Designing a nanobody against ribosomal protein eS24

A leucine in a loop, with a second leucine beside it, gives this site its most distinctive feature: a greasy patch on a highly charged protein. The target is the small ribosomal subunit protein eS24 from Nanoarchaeota, or possibly one domain of it. Every complex described here is a model, and every binding outcome is a prediction drawn from those models.

Target: MDIKILERRENKLLNREEVYAIADHRGEPTPKREDIKKKVAAMIGKSEDLIVVLKIISSYGLQRSKVILHVYNSKEDMMKVEPKYILKRNKIIQ

Starting nanobody: QVQLVETGGGLVQPGGSLRLSCTASGFSSDYYSMTWYRQAPGKQRELVAVIQLSTGYTNYTDSVRGRFTISRDNTKNMVYLQMNSLKPEDTAVYYCNVGYSDSWGQGTQVTVSS

Residues are numbered sequentially along each chain, with no antibody numbering scheme, and all swaps are in the binder. At the start, binder L47, V50, Y57 and N59 gather around target L13 and L14. CDR1 lies against target L54, K55 and Y85, CDR2 reaches target V81 and P83, and Y100 in CDR3 rests on target I68.

Step 1. What does V50→F do in CDR2? Result: it is predicted to diminish binding. The ring keeps the valine's contacts with target L13 and L14 and adds V81, but the pose shifts, and binder Y57 leaves L14 while Y31 leaves target L54. The extra bulk probably makes the nanobody sit differently. V50 stays.

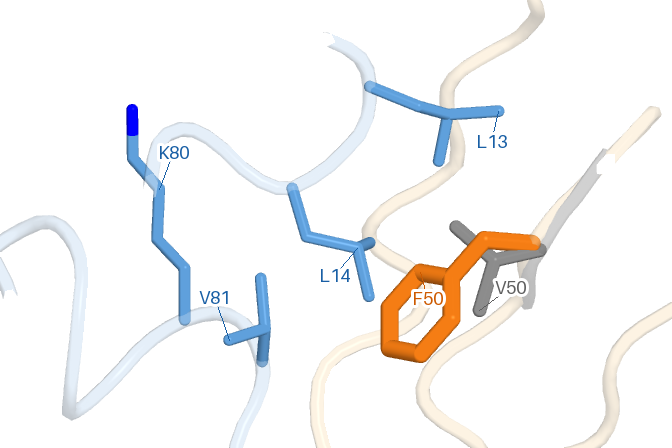
V50→F near target L13, L14, K80 and V81, with the old binder laid onto the new pose, the old side chain gray, the new one orange and target residues blue. Only one of the repeated predictions is pictured each time, with dashes for its possible hydrogen bonds; the description keeps to bonds found in a majority of the models.

Step 2. How does Y32→K fare in CDR1? Result: it is a predicted loss. The tyrosine lies against target L54, whereas the lysine finds no lasting partner. A flexible, charged chain seems a poor substitute for a ring on this nonpolar spot, so Y32 remains.

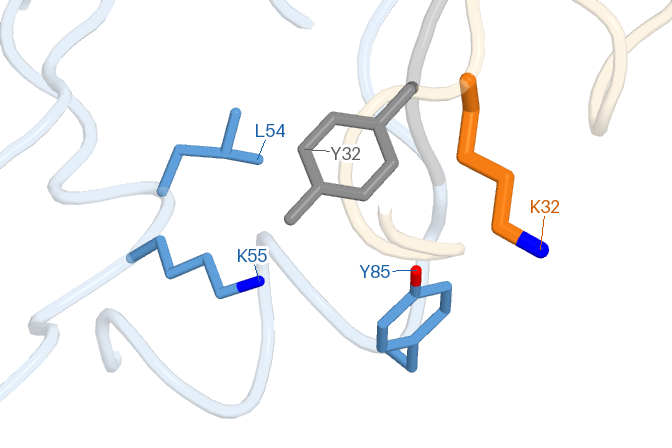
Y32→K with target L54, K55 and Y85.

Step 3. What follows from S28→N, also in CDR1? Result: the score is essentially level. Neither side chain holds a contact with the target, and the starting design remains the running best.

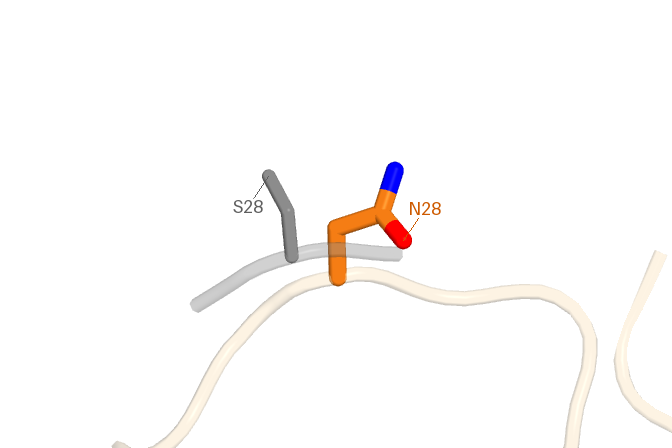
S28→N, with no target residue near enough to draw.

Step 4. What happens with V50→L? Result: this design is expected to be a weaker binder. Leucine touches the same target L13 and L14, and binder Y100 even gains contacts, so the contacts do not explain the loss. Taken with step 1, it suggests limited room at position 50. Valine is kept.

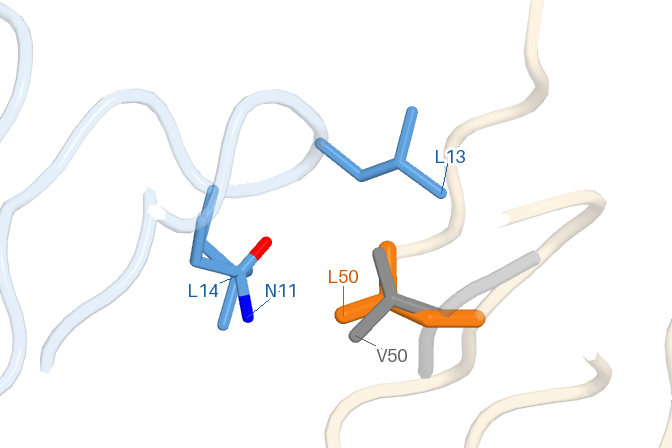
V50→L with target N11, L13 and L14.

Step 5. What is the effect of D102→N in CDR3? Result: it is predicted to boost binding. The aspartate has no stable partner, but the asparagine hydrogen-bonds to target E7 and R9. Elsewhere, binder Y32 reaches target I68, and binder S33 and Q52 bond to target E18 and R16, respectively. An amide can both donate and accept hydrogen bonds, which may help this loop settle in the current design. N102 joins the running best.

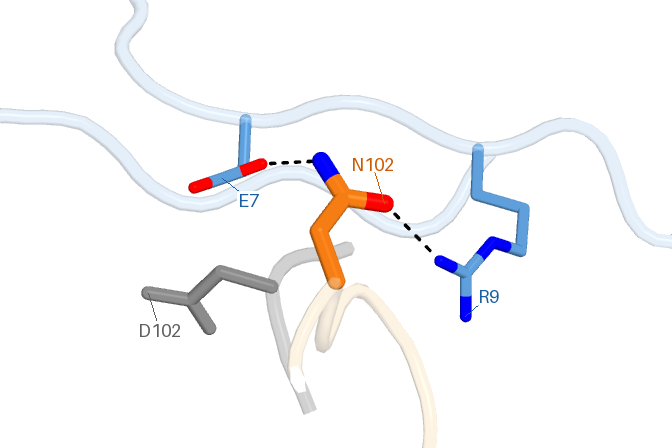
D102→N with target E7 and R9, the old binder laid onto the new pose.

Step 6. How does Y100→F compare in CDR3? Result: it is inferior by the score. Tyrosine now covers target E18, V19, Y20 and I68. Phenylalanine keeps all but V19, and binder N102 stops resting on target E7. The hydroxyl may help seat the ring on this partly polar surface. Y100 stays.

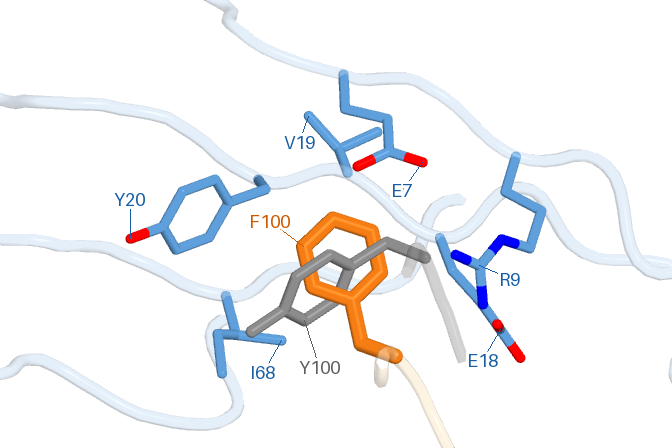
Y100→F with target E7, R9, E18, V19, Y20 and I68.

Step 7. What comes of Q52→D in CDR2? Result: the variant is expected to be a stronger binder. The glutamine's hydrogen bond to target R16 becomes a salt bridge, and contact with target V81 persists. Binder Y32 gains target H70 and a backbone bond to R16, while Y31 lets go of target L54, K55 and Y85. The charge pairing plausibly outweighs those losses, and D52 is carried forward.

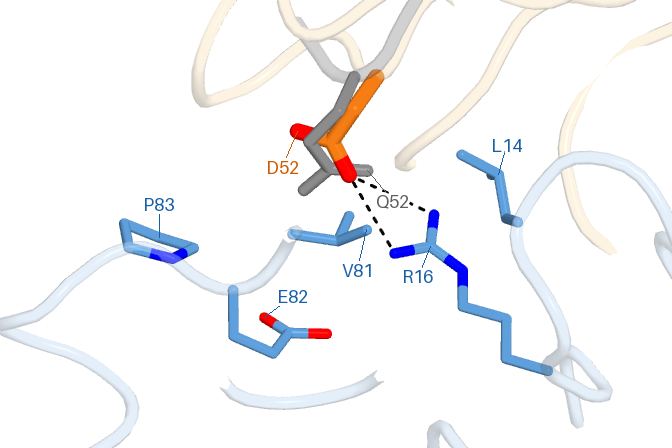
Q52→D with target L14, R16, V81, E82 and P83.

Step 8. What does T55→S change in CDR2? Result: it brings a predicted gain. Both residues touch target P83, but serine also hydrogen-bonds to the backbone of target V81. Shedding a methyl group probably lets the hydroxyl approach. Binder N102 gains a bond to the backbone of target R8, although D52 now lies near the like-charged target E82. S55 enters the running best.

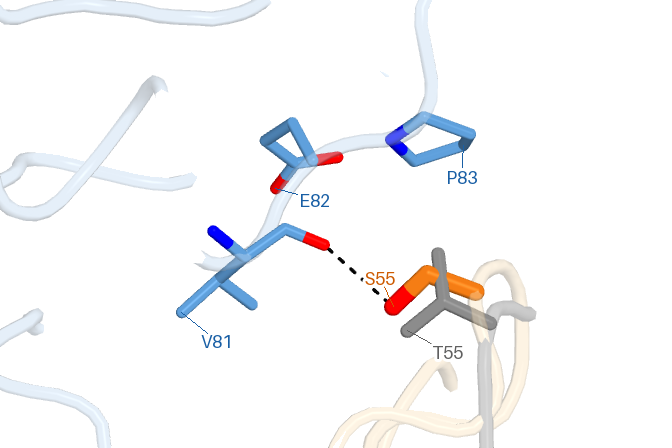
T55→S with target V81, E82 and P83.

Step 9. How does S101→G fare in CDR3? Result: it is predicted to diminish binding sharply. The backbone hydrogen bond at this position moves from target R9 to E7, and binder G99 loses its own backbone bond to R9. Glycine's flexibility may loosen the loop that holds this arginine. S101 is retained.

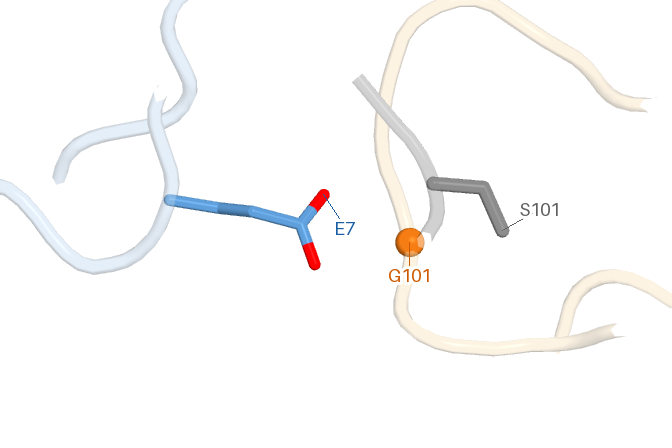
S101→G with target E7.

Step 10. What happens with N102→K? Result: predicted binding is about unchanged. Lysine trades the bond to the backbone of target R8 for a salt bridge with target E7. Meanwhile, binder D30 loses its salt bridge with target K55, and binder Y37 and N97 leave target R9. The changes may cancel, and N102 stays.

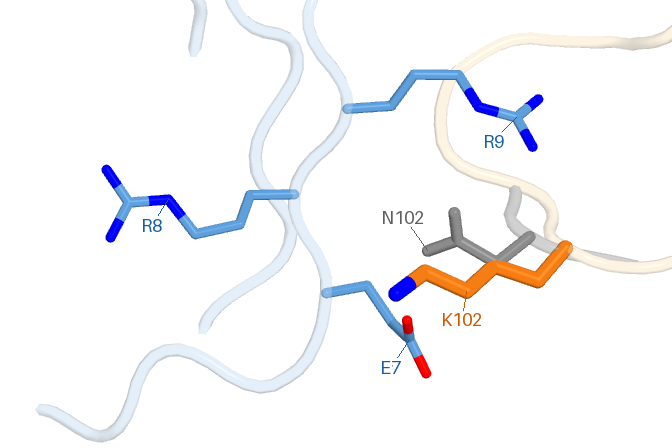
N102→K with target E7, R8 and R9.

Step 11. And the opposite charge, N102→D? Result: the score is much the same. Aspartate forms a salt bridge with target R9 in place of the R8 bond, with the same losses elsewhere as in step 10. Asparagine is kept, but its advantage in step 5 evidently depends on the rest of the design.

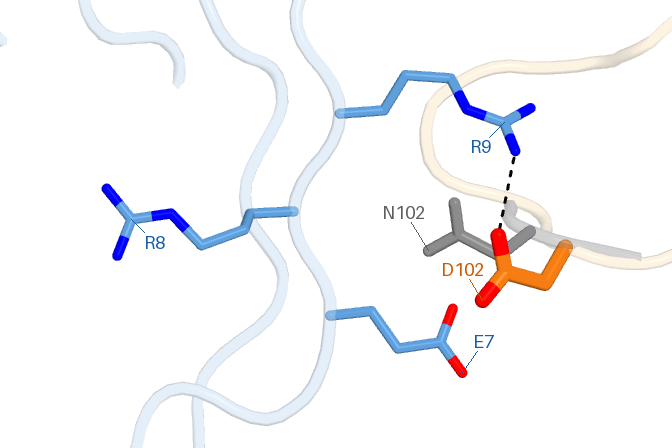
N102→D with target E7, R8 and R9.

Step 12. What does N97→S do in CDR3? Result: there is no clear predicted gain or loss. Asparagine leans on target R9, and serine hydrogen-bonds to it instead. However, the backbones of binder V98 and G99 release R9, perhaps offsetting the new bond. The running best keeps N97.

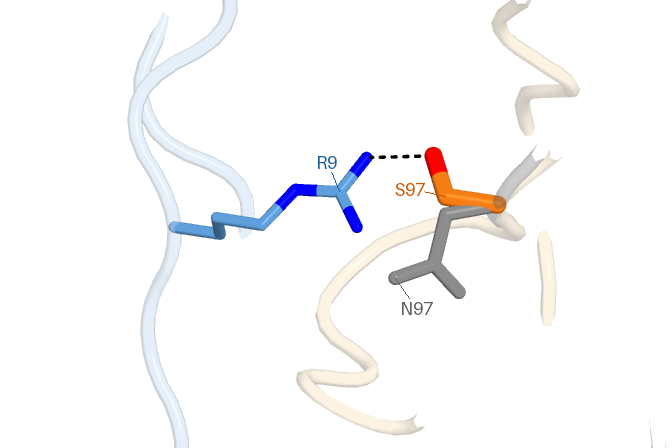
N97→S with target R9.

Step 13. What is the effect of S55→I? Result: the design is far inferior by the score. The models yield no reliable pose, so isoleucine's contacts cannot be read. It lacks the hydroxyl that bonds to the backbone of target V81, and it may crowd target P83. Serine remains.

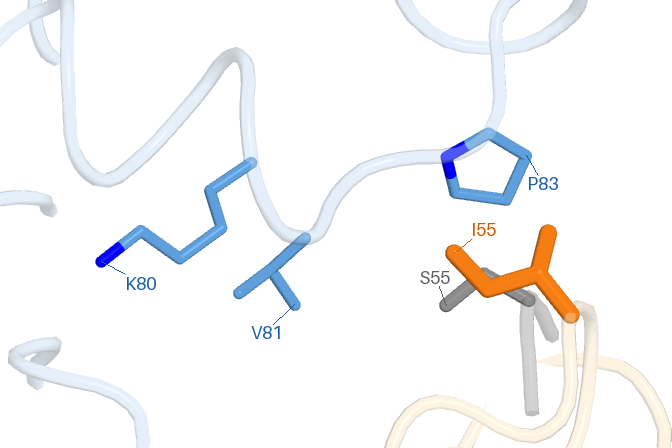
S55→I with target K80, V81 and P83.

Step 14. How does V50→T compare? Result: it is expected to bind about as well. Threonine keeps target L13 and L14 and adds a hydrogen bond to target N11. It shares valine's size and branching, which suggests that shape matters more here than being fully nonpolar. V50 stays.

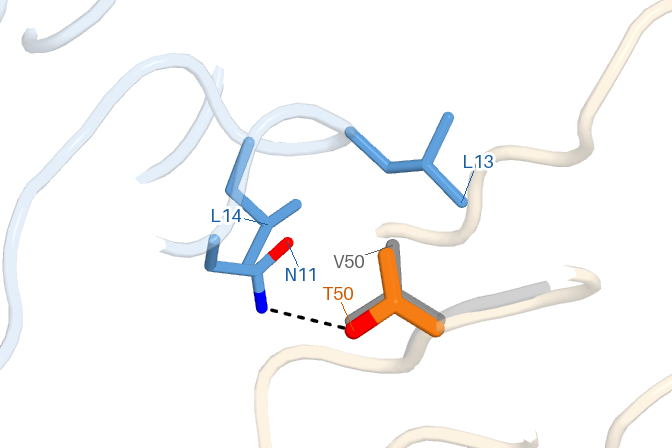
V50→T with target N11, L13 and L14.

Step 15. What follows from Y100→K? Result: it is a large predicted loss. In the running best, tyrosine spans target E7, E18, V19, Y20 and I68, whereas lysine touches only Y20. Binder T35 also loses its bond to target N11, and binder Y37 and N97 leave target R9. Despite the nearby glutamates, a positive charge apparently cannot replace the broad ring. Y100 is retained.

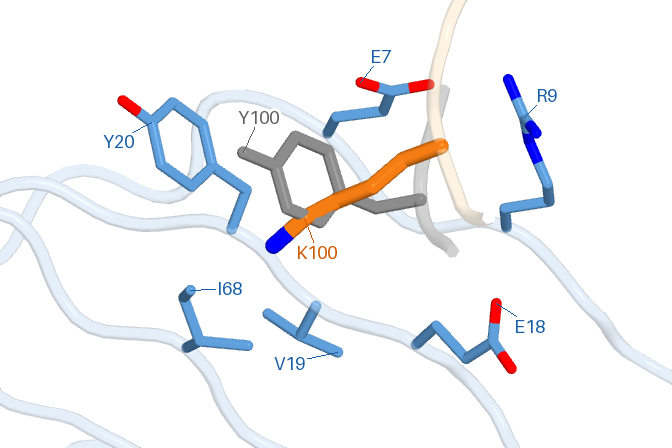
Y100→K with target E7, R9, E18, V19, Y20 and I68.

Step 16. What comes of S101→L? Result: this variant is expected to be a weaker binder. The backbone bond to target R9 survives, but binder D30, Y32 and Y37 lose target K55, H70 and R9, respectively. Since glycine also falls short, serine may best support the loop's shape, though the local contacts do not show how. S101 stays.

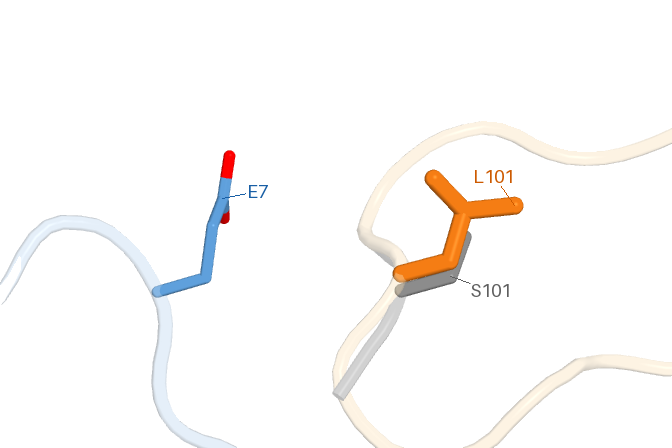
S101→L with target E7.

Step 17. What does S55→W do? Result: it is predicted to diminish binding greatly. Tryptophan still touches target P83 but gives up the bond to the backbone of target V81. CDR1 rearranges too: binder Y31 returns to target L54, K55 and Y85, while D30 loses target K55 and I68. With threonine and isoleucine also behind serine, this position appears to need a very small polar side chain. S55 is kept.

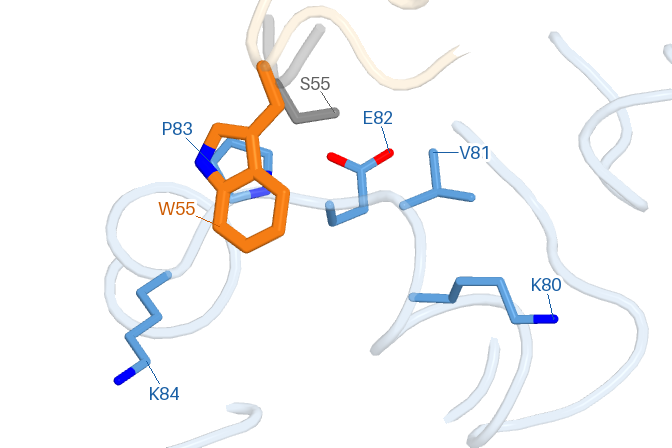
S55→W with target K80, V81, E82, P83 and K84.

The best design overall is the one from step 8, carrying Q52→D/T55→S/D102→N. It is far superior to the start by the score, and its interface is predicted with confidence.

Final nanobody: QVQLVETGGGLVQPGGSLRLSCTASGFSSDYYSMTWYRQAPGKQRELVAVIDLSSGYTNYTDSVRGRFTISRDNTKNMVYLQMNSLKPEDTAVYYCNVGYSNSWGQGTQVTVSS

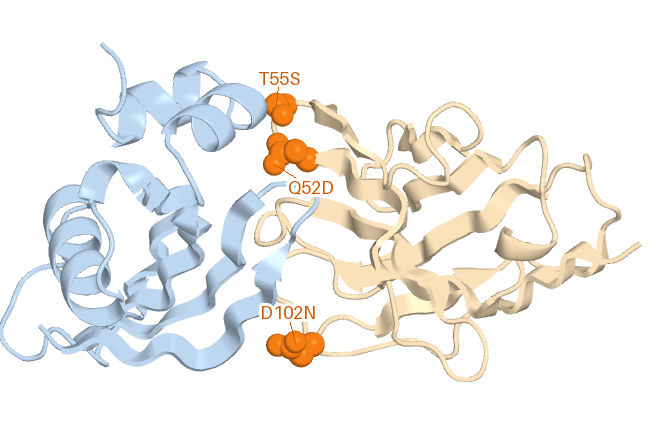
The whole final complex, with the target pale blue, the binder pale orange and the side chains that differ from the start as orange spheres.

What does this target want from a binder? In CDR2, the predictions favor a compact, branched valine or threonine at 50 against target L13 and L14, an aspartate at 52 to pair with target R16, and a serine at 55 to reach the backbone of target V81. They favor tyrosine at binder 32, over target L54, I68 and H70, and at binder 100, across target E18, V19, Y20 and I68. Serine is preferred at binder 101, in a CDR3 stretch whose backbone holds target R9. Binder 102 accepts asparagine, lysine or aspartate in the final setting, and the swaps tried at 28 and 97 make little difference.

The predictions argue against larger side chains at binder 50 and 55, lysine at 32 or 100, removing the hydroxyl at 100, and glycine or leucine at 101. They also suggest weighing each new hydrogen bond or salt bridge against what the rest of the interface gives up.